The target is the DDE domain of an IS204/IS1001/IS1096/IS1165 transposase from Cyanophyceae: MLEQIEEVSIDLWLPYKDLVKELMPSAEVVADRFHVMKQINQELDEQRKAEKRAVEAQRNKKQKAEKEAKLEVLKRSKYSLLKNEKDLTETQKIKLEAIKENFPNLKKMQELKEEFRKIYETSENPTEGMLSISEWLAKSSSVFTKSCQTIRNWFGEIISYFERRTTNGVVEGINNKLKLIKRRGYGFRNFRNFWVRSMLSWHLVC

The starting binder is a nanobody, numbered sequentially rather than by an antibody scheme: QVQLQESGGGLVQAGGSLRLSCAASGSSIITLAVGWYRQAPGKQREFVAISALDMTYYAGSVKGRFTISRDNAKNTVYLQMNSLEPEDTAVYYCNVAKSGKQYWGQGTQVTVSA

This is the structural model for those sequences.
Amino acid sequence: MLEQIEEVSIDLWLPYKDLVKELMPSAEVVADRFHVMKQINQELDEQRKAEKRAVEAQRNKKQKAEKEAKLEVLKRSKYSLLKNEKDLTETQKIKLEAIKENFPNLKKMQELKEEFRKIYETSENPTEGMLSISEWLAKSSSVFTKSCQTIRNWFGEIISYFERRTTNGVVEGINNKLKLIKRRGYGFRNFRNFWVRSMLSWHLVC
Amino acid sequence: QVQLQESGGGLVQAGGSLRLSCAASGSSIITLAVGWYRQAPGKQREFVAISALDMTYYAGSVKGRFTISRDNAKNTVYLQMNSLEPEDTAVYYCNVAKSGKQYWGQGTQVTVSA
């Protein structure tokens, strides 16, 4: 479980979760959308690399032109698959459509990734969020094995995002402070001291 | 269209228990997300508990004291409320999500006296 969390996180976040529980035992830990989407995108990128290796391993001389065409489709494909679909350039959109035509698993995974992102954009409360994520897990379990396990393990923290969306912008402030701590490379003791000062200035009870 | 009717509210002393019921009609709730919300006077409606498939989630203020459950044969959702506190006083609403829509009951009053 903790090893999967480290695969989703950039750094060692276990001390942070433990520290929050120590300092604020009544507070709920929230898994923000950035970390959840990062896990999903990492698994999609892993599949992209696996598909490339599978095409490169083909040895049938009669299919050399097909092999080379598929490799060209995957060339520079990372951002066409991983970026939010609404932010793609026209060139990236054309690349994405070629990928979908040639690689059914990548098509399914990219469409499911966009579906999960839309859950964050469209769900208005925990009930709606929980239903949408549950349905997504059922659809995605065969292609997003690691991400589905992580989402199940952190389900409460993920659902907390939707509960808090009805209250205020305190979540964004906490996340910005976490990014600042991480960029400064604070050790665990320095992180604890910085966190205490930050919490005193934010009045998290709101 | 789903119709929901809450019952089981009332007046109870602090430390007591109540069990709320929400009878659903017009659709089976077996595969749906079902939840409980509450609204205290002068406050916005707030989340209490939800259940979908094999997953449940509770608001921090009620965790360990309240339990959501279902009886699929009766098409009914329950909220067992134990160790009630005056702060739990509110109108309690059940909620079902289906096909991108949410359905709400009329609510049942719970009053917890000191």
């Amino acid at each position: 479980m903790l090893e999967q969390i480290e695969e989703v996180s950039i750094d060692l976040w276990l001390p942070y979760k433990d520290l929050v529980k120590e300092l604020m035992p009544s507070a709920e830990v929230v898994a923000d959308r950035f970390h959840v989407m990062k896990q999903i995108n990492q698994e999609l990128d892993e599949q992209r690399k696996a598909e490339k290796r599978a095409v490169e391993a083909q040895r049938n001389k009669k299919q050399k032109a097909e092999k080379e065409a598929k490799l060209e489709v995957l060339k520079r494909s990372k951002y066409s698959l991983l970026k939010n679909e609404k932010d793609l350039t026209e060139t990236q959109k054309i690349k994405l459509e070629a990928i979908k035509e040639n690689f059914p698993n990548l098509k399914k995974m990219q469409e499911l990734k966009e579906e999960f992102r839309k859950i964050y954009e469209t769900s208005e409360n925990p009930t709606e969020g929980m239903l949408s994520i549950s349905e997504w897990l059922a659809k995605s379990s065969s292609v997003f094995t690691k991400s589905c396990q992580t989402i199940r393990n952190w389900f409460g923290e993920i659902i907390s995002y939707f509960e808090r969306r009805t209250t205020n912008g305190v979540v964004e402030g906490i996340n910005n402070k976490l990014k600042l701590i991480k960029r400064r490379g604070y050790g665990f003791r320095n992180f604890r001291n910085f966190w205490v000062r930050s919490m005193l200035s934010w009045h998290l009870v709101c | 269209q789903v119709q929901l009717q809450e019952s089981g509210g009332g007046l109870v002393q602090a430390g007591g228990s109540l069990r709320l019921s929400c009878a659903a009609s017009g659709s089976s709730i077996i595969t749906l997300a079902v939840g409980w919300y509450r609204q205290a006077p002068g406050k916005q409606r707030e989340f209490v508990a939800i259940s979908a498939l094999d997953m449940t989630y509770y608001a921090g203020s009620v965790k360990g004291r309240f339990t959501i459950s279902r009886d699929n044969a009766k098409n009914t959702v329950y909220l067992q409320m134990n160790s009630l506190e005056p702060e739990d006083t509110a109108v309690y609403y059940c909620n079902v999500a289906k096909s991108g829509k949410q359905y709400w009951g009329q609510g049942t009053q719970v009053t917890v006296s000191a």

The site is largely helical. Target P126, T127, M130, L131, F155 and I159 offer surface to the binder's A33, F47, I50, A52, M55 and Y57. Binder Y37, N95 and Q102 make hydrogen bonds around target N125 and T127, and Y57 bonds to target S160 and E163. All structures and effects here come from computation, not from experiment.

The starting design is the current lead until a mutant displaces it, and substitutions always refer to the binder.

## Positions 59 and 102

Is the mutant with A59→H and Q102→L predicted to improve on the current lead?

No, it is roughly equal, and neither substitution is kept. In CDR3, leucine cannot make glutamine's hydrogen bond to target N125 and instead rests against N125 and T127, perhaps a fair exchange. H59 in CDR2 only grazes target E28.

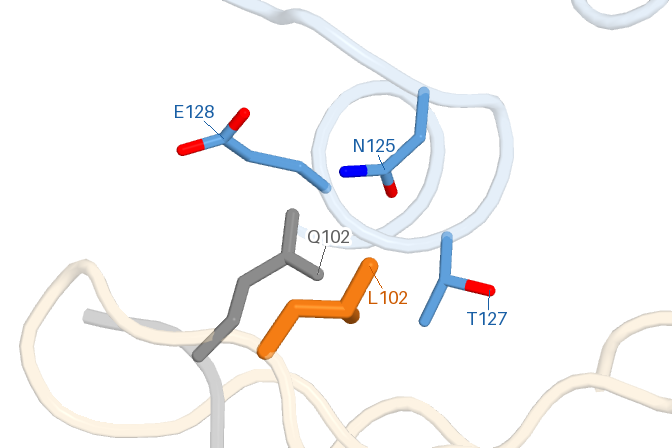
Q102→L beside target N125, T127 and E128, with the old side chain gray, the new one orange and the target's residues blue. Throughout, dashed lines are the polar contacts of just the one model drawn; a bond that most other predictions lack is treated as absent in the text.

## Positions 50, 54 and 102

Is the mutant with I50→L, D54→S and Q102→K expected to bind more or less avidly?

Less avidly, in the prediction, and it has no reliable placement on the target. I50 in CDR2 fits against target P126, T127 and M130, where a differently branched side chain may sit poorly. Lysine could also disturb the bond from position 102 to target N125, while D54 has no steady contact to lose. The effects cannot be separated.

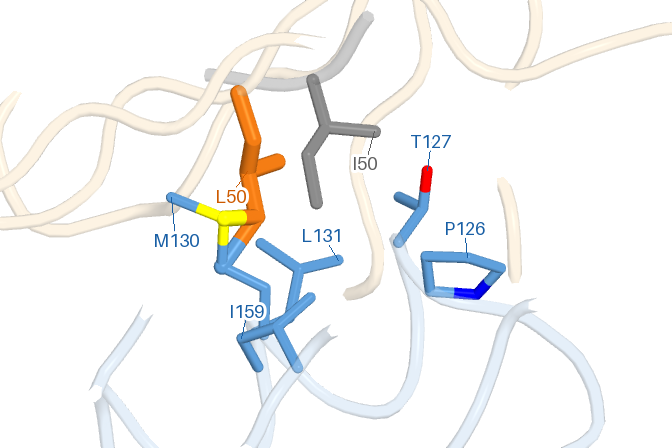
I50→L among target P126, T127, M130, L131 and I159.

## Positions 59, 100 and 102

If we introduce A59→P, G100→F and Q102→N, should we expect the binder to improve?

Yes, a large improvement is expected, and this mutant becomes the current lead. Where glutamine bonds to target N125, the shorter asparagine bonds to E124, N125 and E128. P59 lightly touches target E28, and F100 in CDR3 brushes target T122 and E128. Framework Q44 and R45 now engage target R164, although Y57 loses its hydrogen bonds. The gain belongs to the substitutions as a group.

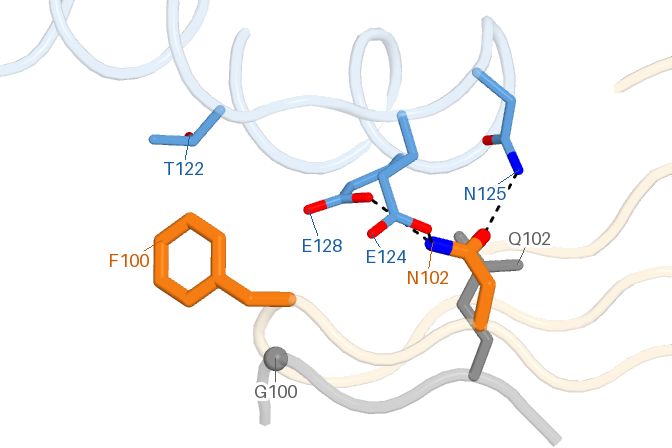
Q102→N and G100→F with target T122, E124, N125 and E128.

## Positions 35 and 53

Do G35→I and L53→F together favour or disfavour binding?

They are predicted to disfavour it strongly, and no dependable complex emerges. G35 in CDR1 lies just within reach of target T127, possibly with no room for a side chain. L53 in CDR2 leans on target S134, where a ring could also be awkward.

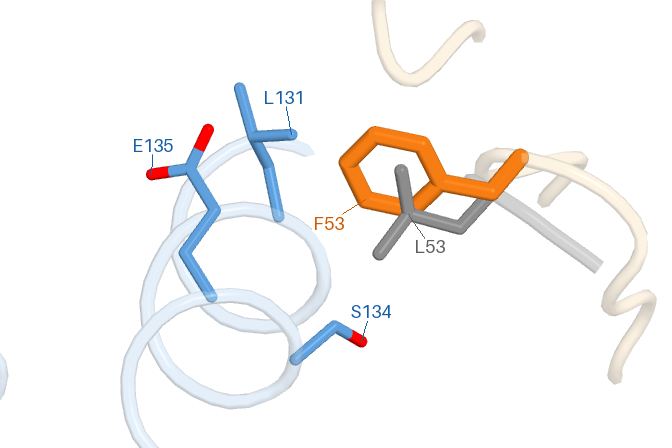
L53→F, laid onto the earlier design's pose, near target L131, S134 and E135.

## Position 100

What affinity change is expected for F100→L?

None to speak of is predicted, so F100 stays. Leucine skims target T122 and E128 just as phenylalanine does, which suggests that this peripheral position has no particular need for an aromatic ring.

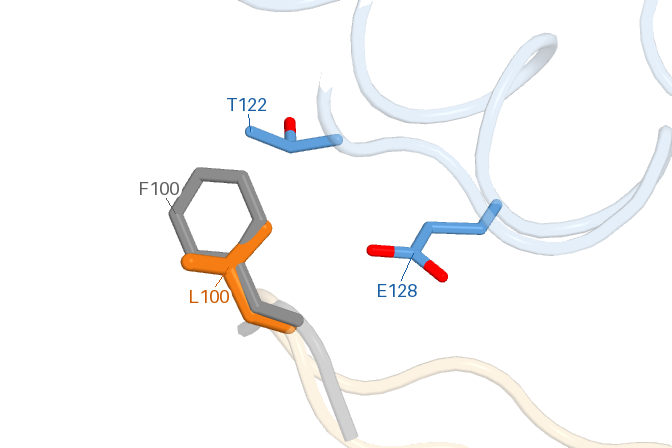
F100→L beside target T122 and E128.

## Positions 53 and 59

Is the mutant with L53→T and P59→V predicted to be an improvement?

No, it is a large step backward. The smaller threonine scarcely reaches target S134, and valine loses proline's faint contact with target E28. Binder Q44 and R45 lose contacts with target R164, and N102 loses its bond to target E124. Such distant losses suggest that the whole binder shifts.

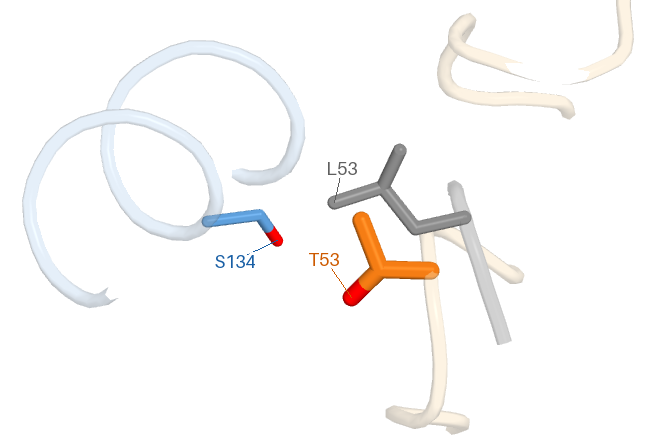
L53→T next to target S134.

## Position 52

Should the A52→L mutant bind more or less avidly than the current lead?

More avidly, by prediction, and L52 is carried forward. Alanine in CDR2 reaches only target M130, whereas leucine spans M130 and L131, probably burying more of that hydrophobic surface. Its neighbours adjust: M55 moves from target F155 to M130, Y57 picks up F155, and L53 eases away from target S134.

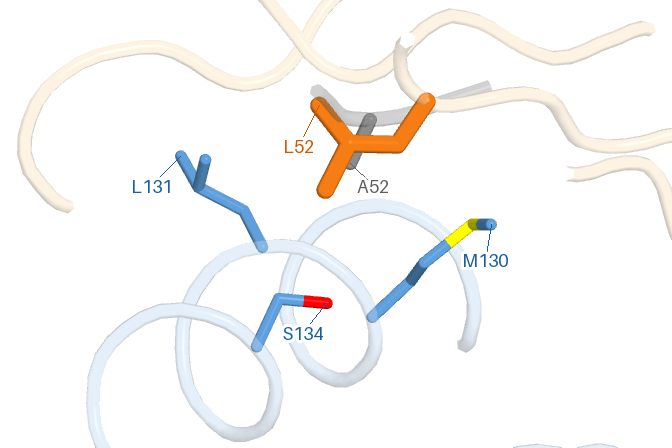
A52→L with target M130, L131 and S134.

## Positions 57 and 97

If we introduce Y57→M and A97→L, should we expect an improvement?

No, expect a steep decline, with the modelled binder finding no convincing position. Y57 in CDR2 covers target M130, F155, G156 and I159, which a flexible methionine may do less well. A97 in CDR3 sits close against target T127 and E128, where leucine may be too bulky. Either could be responsible.

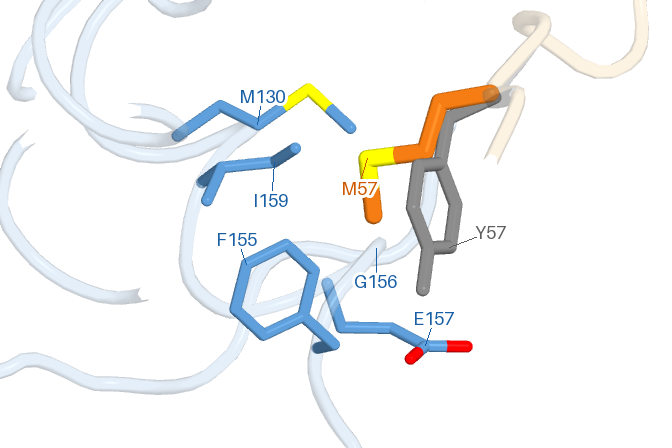
Y57→M, laid onto the earlier design's pose, near target M130, F155, G156, E157 and I159.

## Positions 34, 97 and 100

Do V34→N, A97→N and F100→S favour or disfavour binding?

They strongly disfavour it in the model. N97 keeps alanine's contact with target E128 but loses T127, S100 loses a light touch on target S132, and position 34 in CDR1 remains marginal to the interface. Binder A33 comes off target L131, and binder E46 approaches target E163, bringing negative charges together. Since valine here normally points into the nanobody's core, a polar replacement might also unsettle the fold.

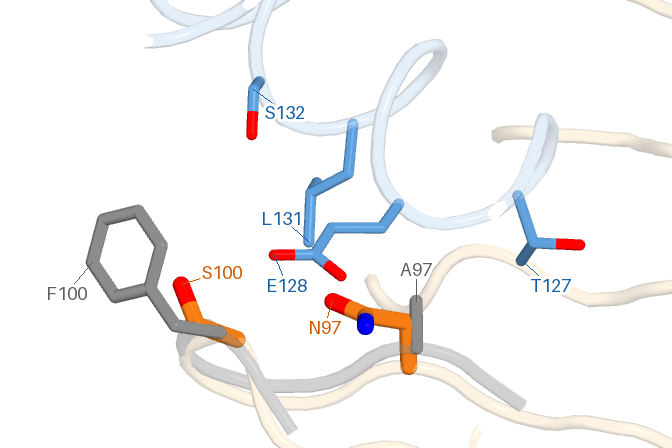
A97→N and F100→S with target T127, E128, L131 and S132.

## Positions 34 and 97

What is the expected affinity change for V34→L with A97→Y?

A decrease is predicted. Tyrosine gains a hydrogen bond to target E128 and reaches L131, but gives up alanine's fit against T127. L34, like valine, only grazes T127. Again binder A33 leaves target L131 and binder E46 nears target E163, so the ring may win its contacts by displacing the binder.

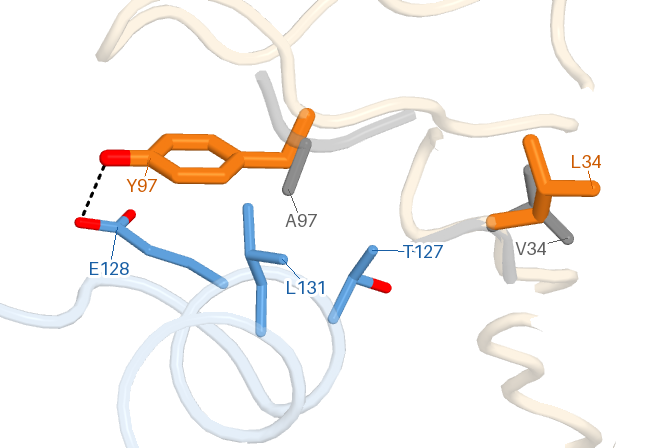
A97→Y and V34→L with target T127, E128 and L131.

## Position 99

Is the S99→H mutant predicted to improve on the current lead?

No, it is roughly equal, and S99 stays. Serine in CDR3 brushes target L131, and histidine adds only a glancing contact with target E135, apparently too little to matter.

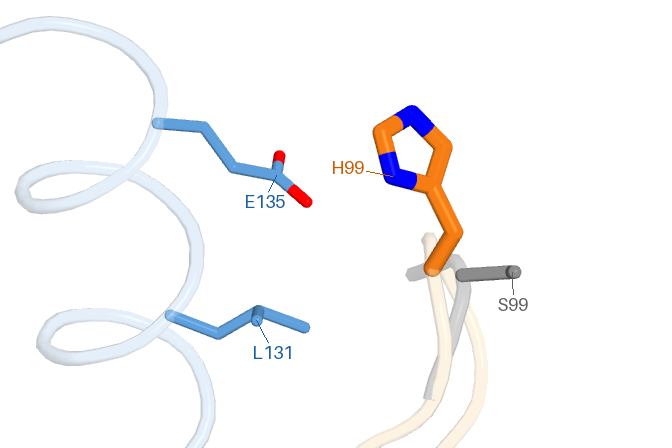
S99→H near target L131 and E135.

## Positions 33 and 57

Would the mutant with A33→P and Y57→R bind more or less avidly?

Much less avidly, the prediction says. Yet arginine forms salt bridges with target E28 and E163 and hydrogen bonds to S160 and the G156 backbone, while P33 adds target M130 to alanine's contacts. Against this, position 57 loses target M130 and F155, and binder Q44 and R45 let go of target R164. Exposed salt bridges may not repay those losses, or proline may strain CDR1.

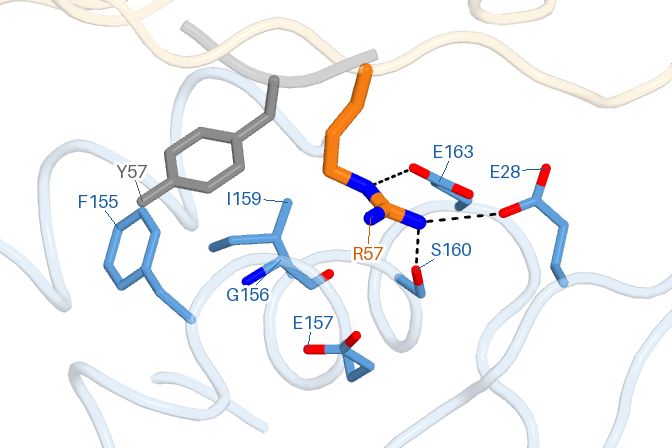
Y57→R with target E28, F155, G156, I159, S160 and E163.

## Positions 35, 50 and 52

If we introduce G35→F, I50→V and L52→R, should we expect the binder to improve?

No, a large decline is expected, and the docking becomes too uncertain to read. Each substitution carries a plausible cost. Phenylalanine adds bulk near target T127, valine shortens a side chain that reaches target P126, T127, M130 and I159, and arginine brings charge to the hydrophobic M130 and L131.

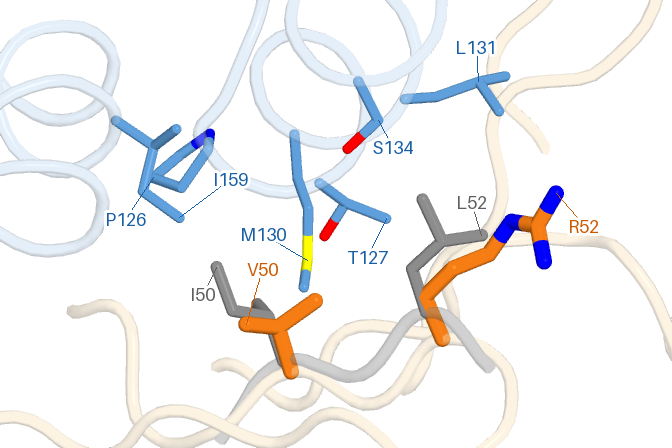
I50→V and L52→R, laid onto the earlier design's pose, near target P126, T127, M130, L131 and I159.

## Positions 30 and 57

Do I30→S and Y57→L favour or disfavour binding?

They are predicted to favour it, and both pass into the current lead. Leucine keeps tyrosine's contacts with target G156 and I159 while giving up M130 and F155, and binder M55 moves back from M130 to F155. Position 30 in CDR1 has no steady target contact either way. A compact side chain may suit the helix surface at G156, but the contacts do not clearly explain the gain, and neither substitution is tested alone.

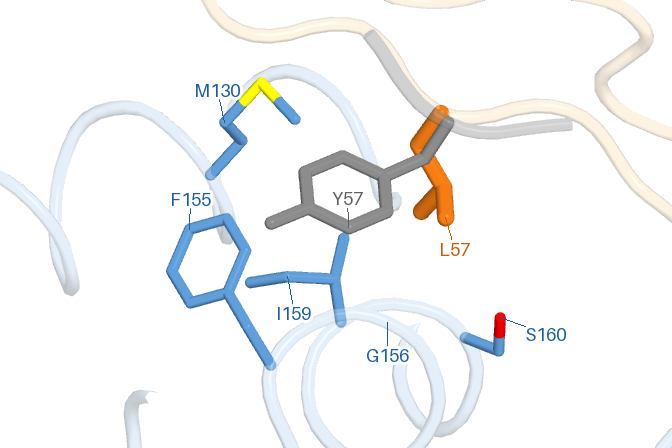
Y57→L with target M130, F155, G156, I159 and S160.

## Positions 50, 51 and 97

What affinity change is expected for I50→H, S51→Y and A97→Y?

A large decrease is predicted, with no trustworthy arrangement of the complex. Histidine puts a polar ring where isoleucine meets target P126, T127 and M130. Tyrosines replace both S51, which skims target M130, and A97, which lies against target T127 and E128. Crowding is a likely explanation.

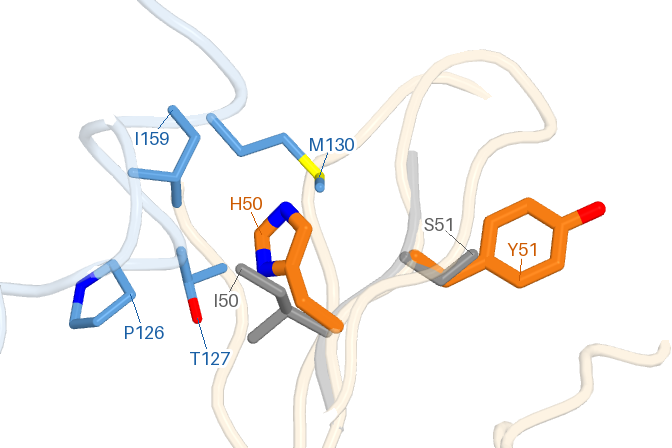
I50→H and S51→Y, laid onto the earlier design's pose, near target P126, T127, M130 and I159.

## Positions 100 and 102

Is the mutant with F100→G and N102→Q predicted to be an improvement?

No, restoring these starting residues is a large step backward. Glutamine still bonds to target E124, N125 and E128, so those bonds alone cannot explain asparagine's place in the current lead. Glycine loses a faint contact with target S132. Elsewhere, contacts with target R164 and F155 are lost, and binder E46 nears target E163. A looser CDR3 or the longer amide may alter how the binder sits.

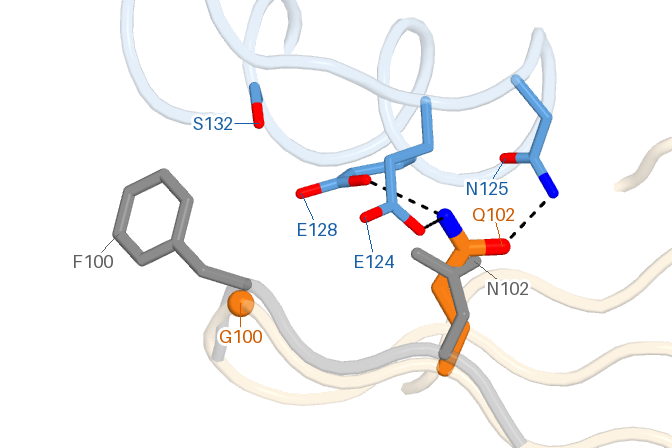
N102→Q and F100→G with target E124, N125, E128 and S132.

## Position 59

Should the P59→A mutant bind more or less avidly than the current lead?

Less avidly, as modelled, which shows that proline contributes in its own right. Both residues merely graze target E28, but with alanine, binder Q44 no longer rests against target R164 and binder E46 approaches target E163. Proline probably acts by holding the backbone in a useful shape.

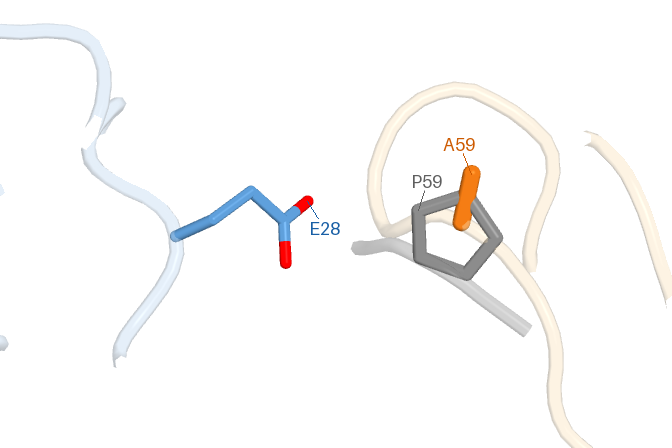
P59→A beside target E28.

## Position 51

If we introduce S51→T, should we expect the binder to improve?

No, expect no meaningful change, so S51 stays. Both residues make only slight contact with target M130, and the added methyl group seems to be neither useful nor in the way.

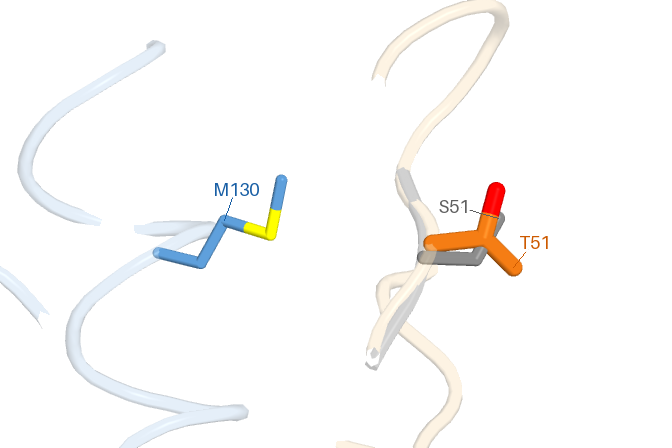
S51→T beside target M130.

## What the target wants

The best design carries I30→S, A52→L, Y57→L, A59→P, G100→F and Q102→N. It is predicted to be far better than the start, although its modelled interface is only moderately certain.

Its sequence is: QVQLQESGGGLVQAGGSLRLSCAASGSSISTLAVGWYRQAPGKQREFVAISLLDMTLYPGSVKGRFTISRDNAKNTVYLQMNSLEPEDTAVYYCNVAKSFKNYWGQGTQVTVSA

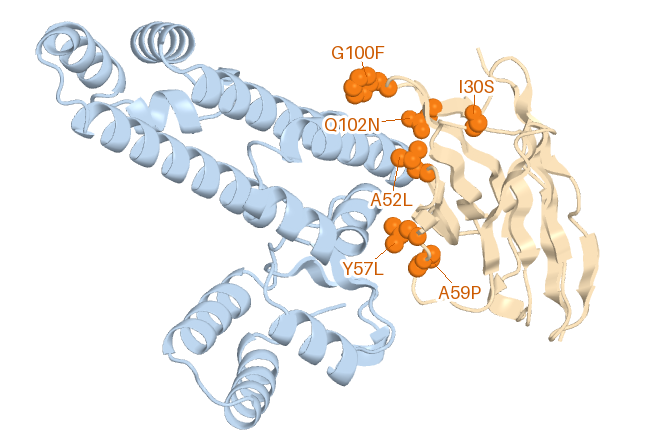
The whole final complex, with the target pale blue, the binder pale orange and the side chains that differ from the start as orange spheres.

The predictions favour hydrophobic side chains along CDR2: I50 and L52 over target P126, T127, M130 and L131, M55 against F155, and L57 against G156 and I159. Around target T127 they favour small residues at binder positions 33, 35 and 97, with Y37 and N95 supplying hydrogen bonds. N102 serves the polar edge at target E124, N125 and E128, best alongside phenylalanine or leucine at 100. Proline is preferred at 59, where it seems to help framework Q44 stay against target R164.

The predictions argue against bulk at binder positions 35 and 97, replacing I50, and arginine at 52 or 57, though all these warnings come from combined substitutions. Mutants that loosen the hold on target R164 or bring binder E46 near target E163 also fare worse, even when they gain attractive hydrogen bonds or salt bridges elsewhere.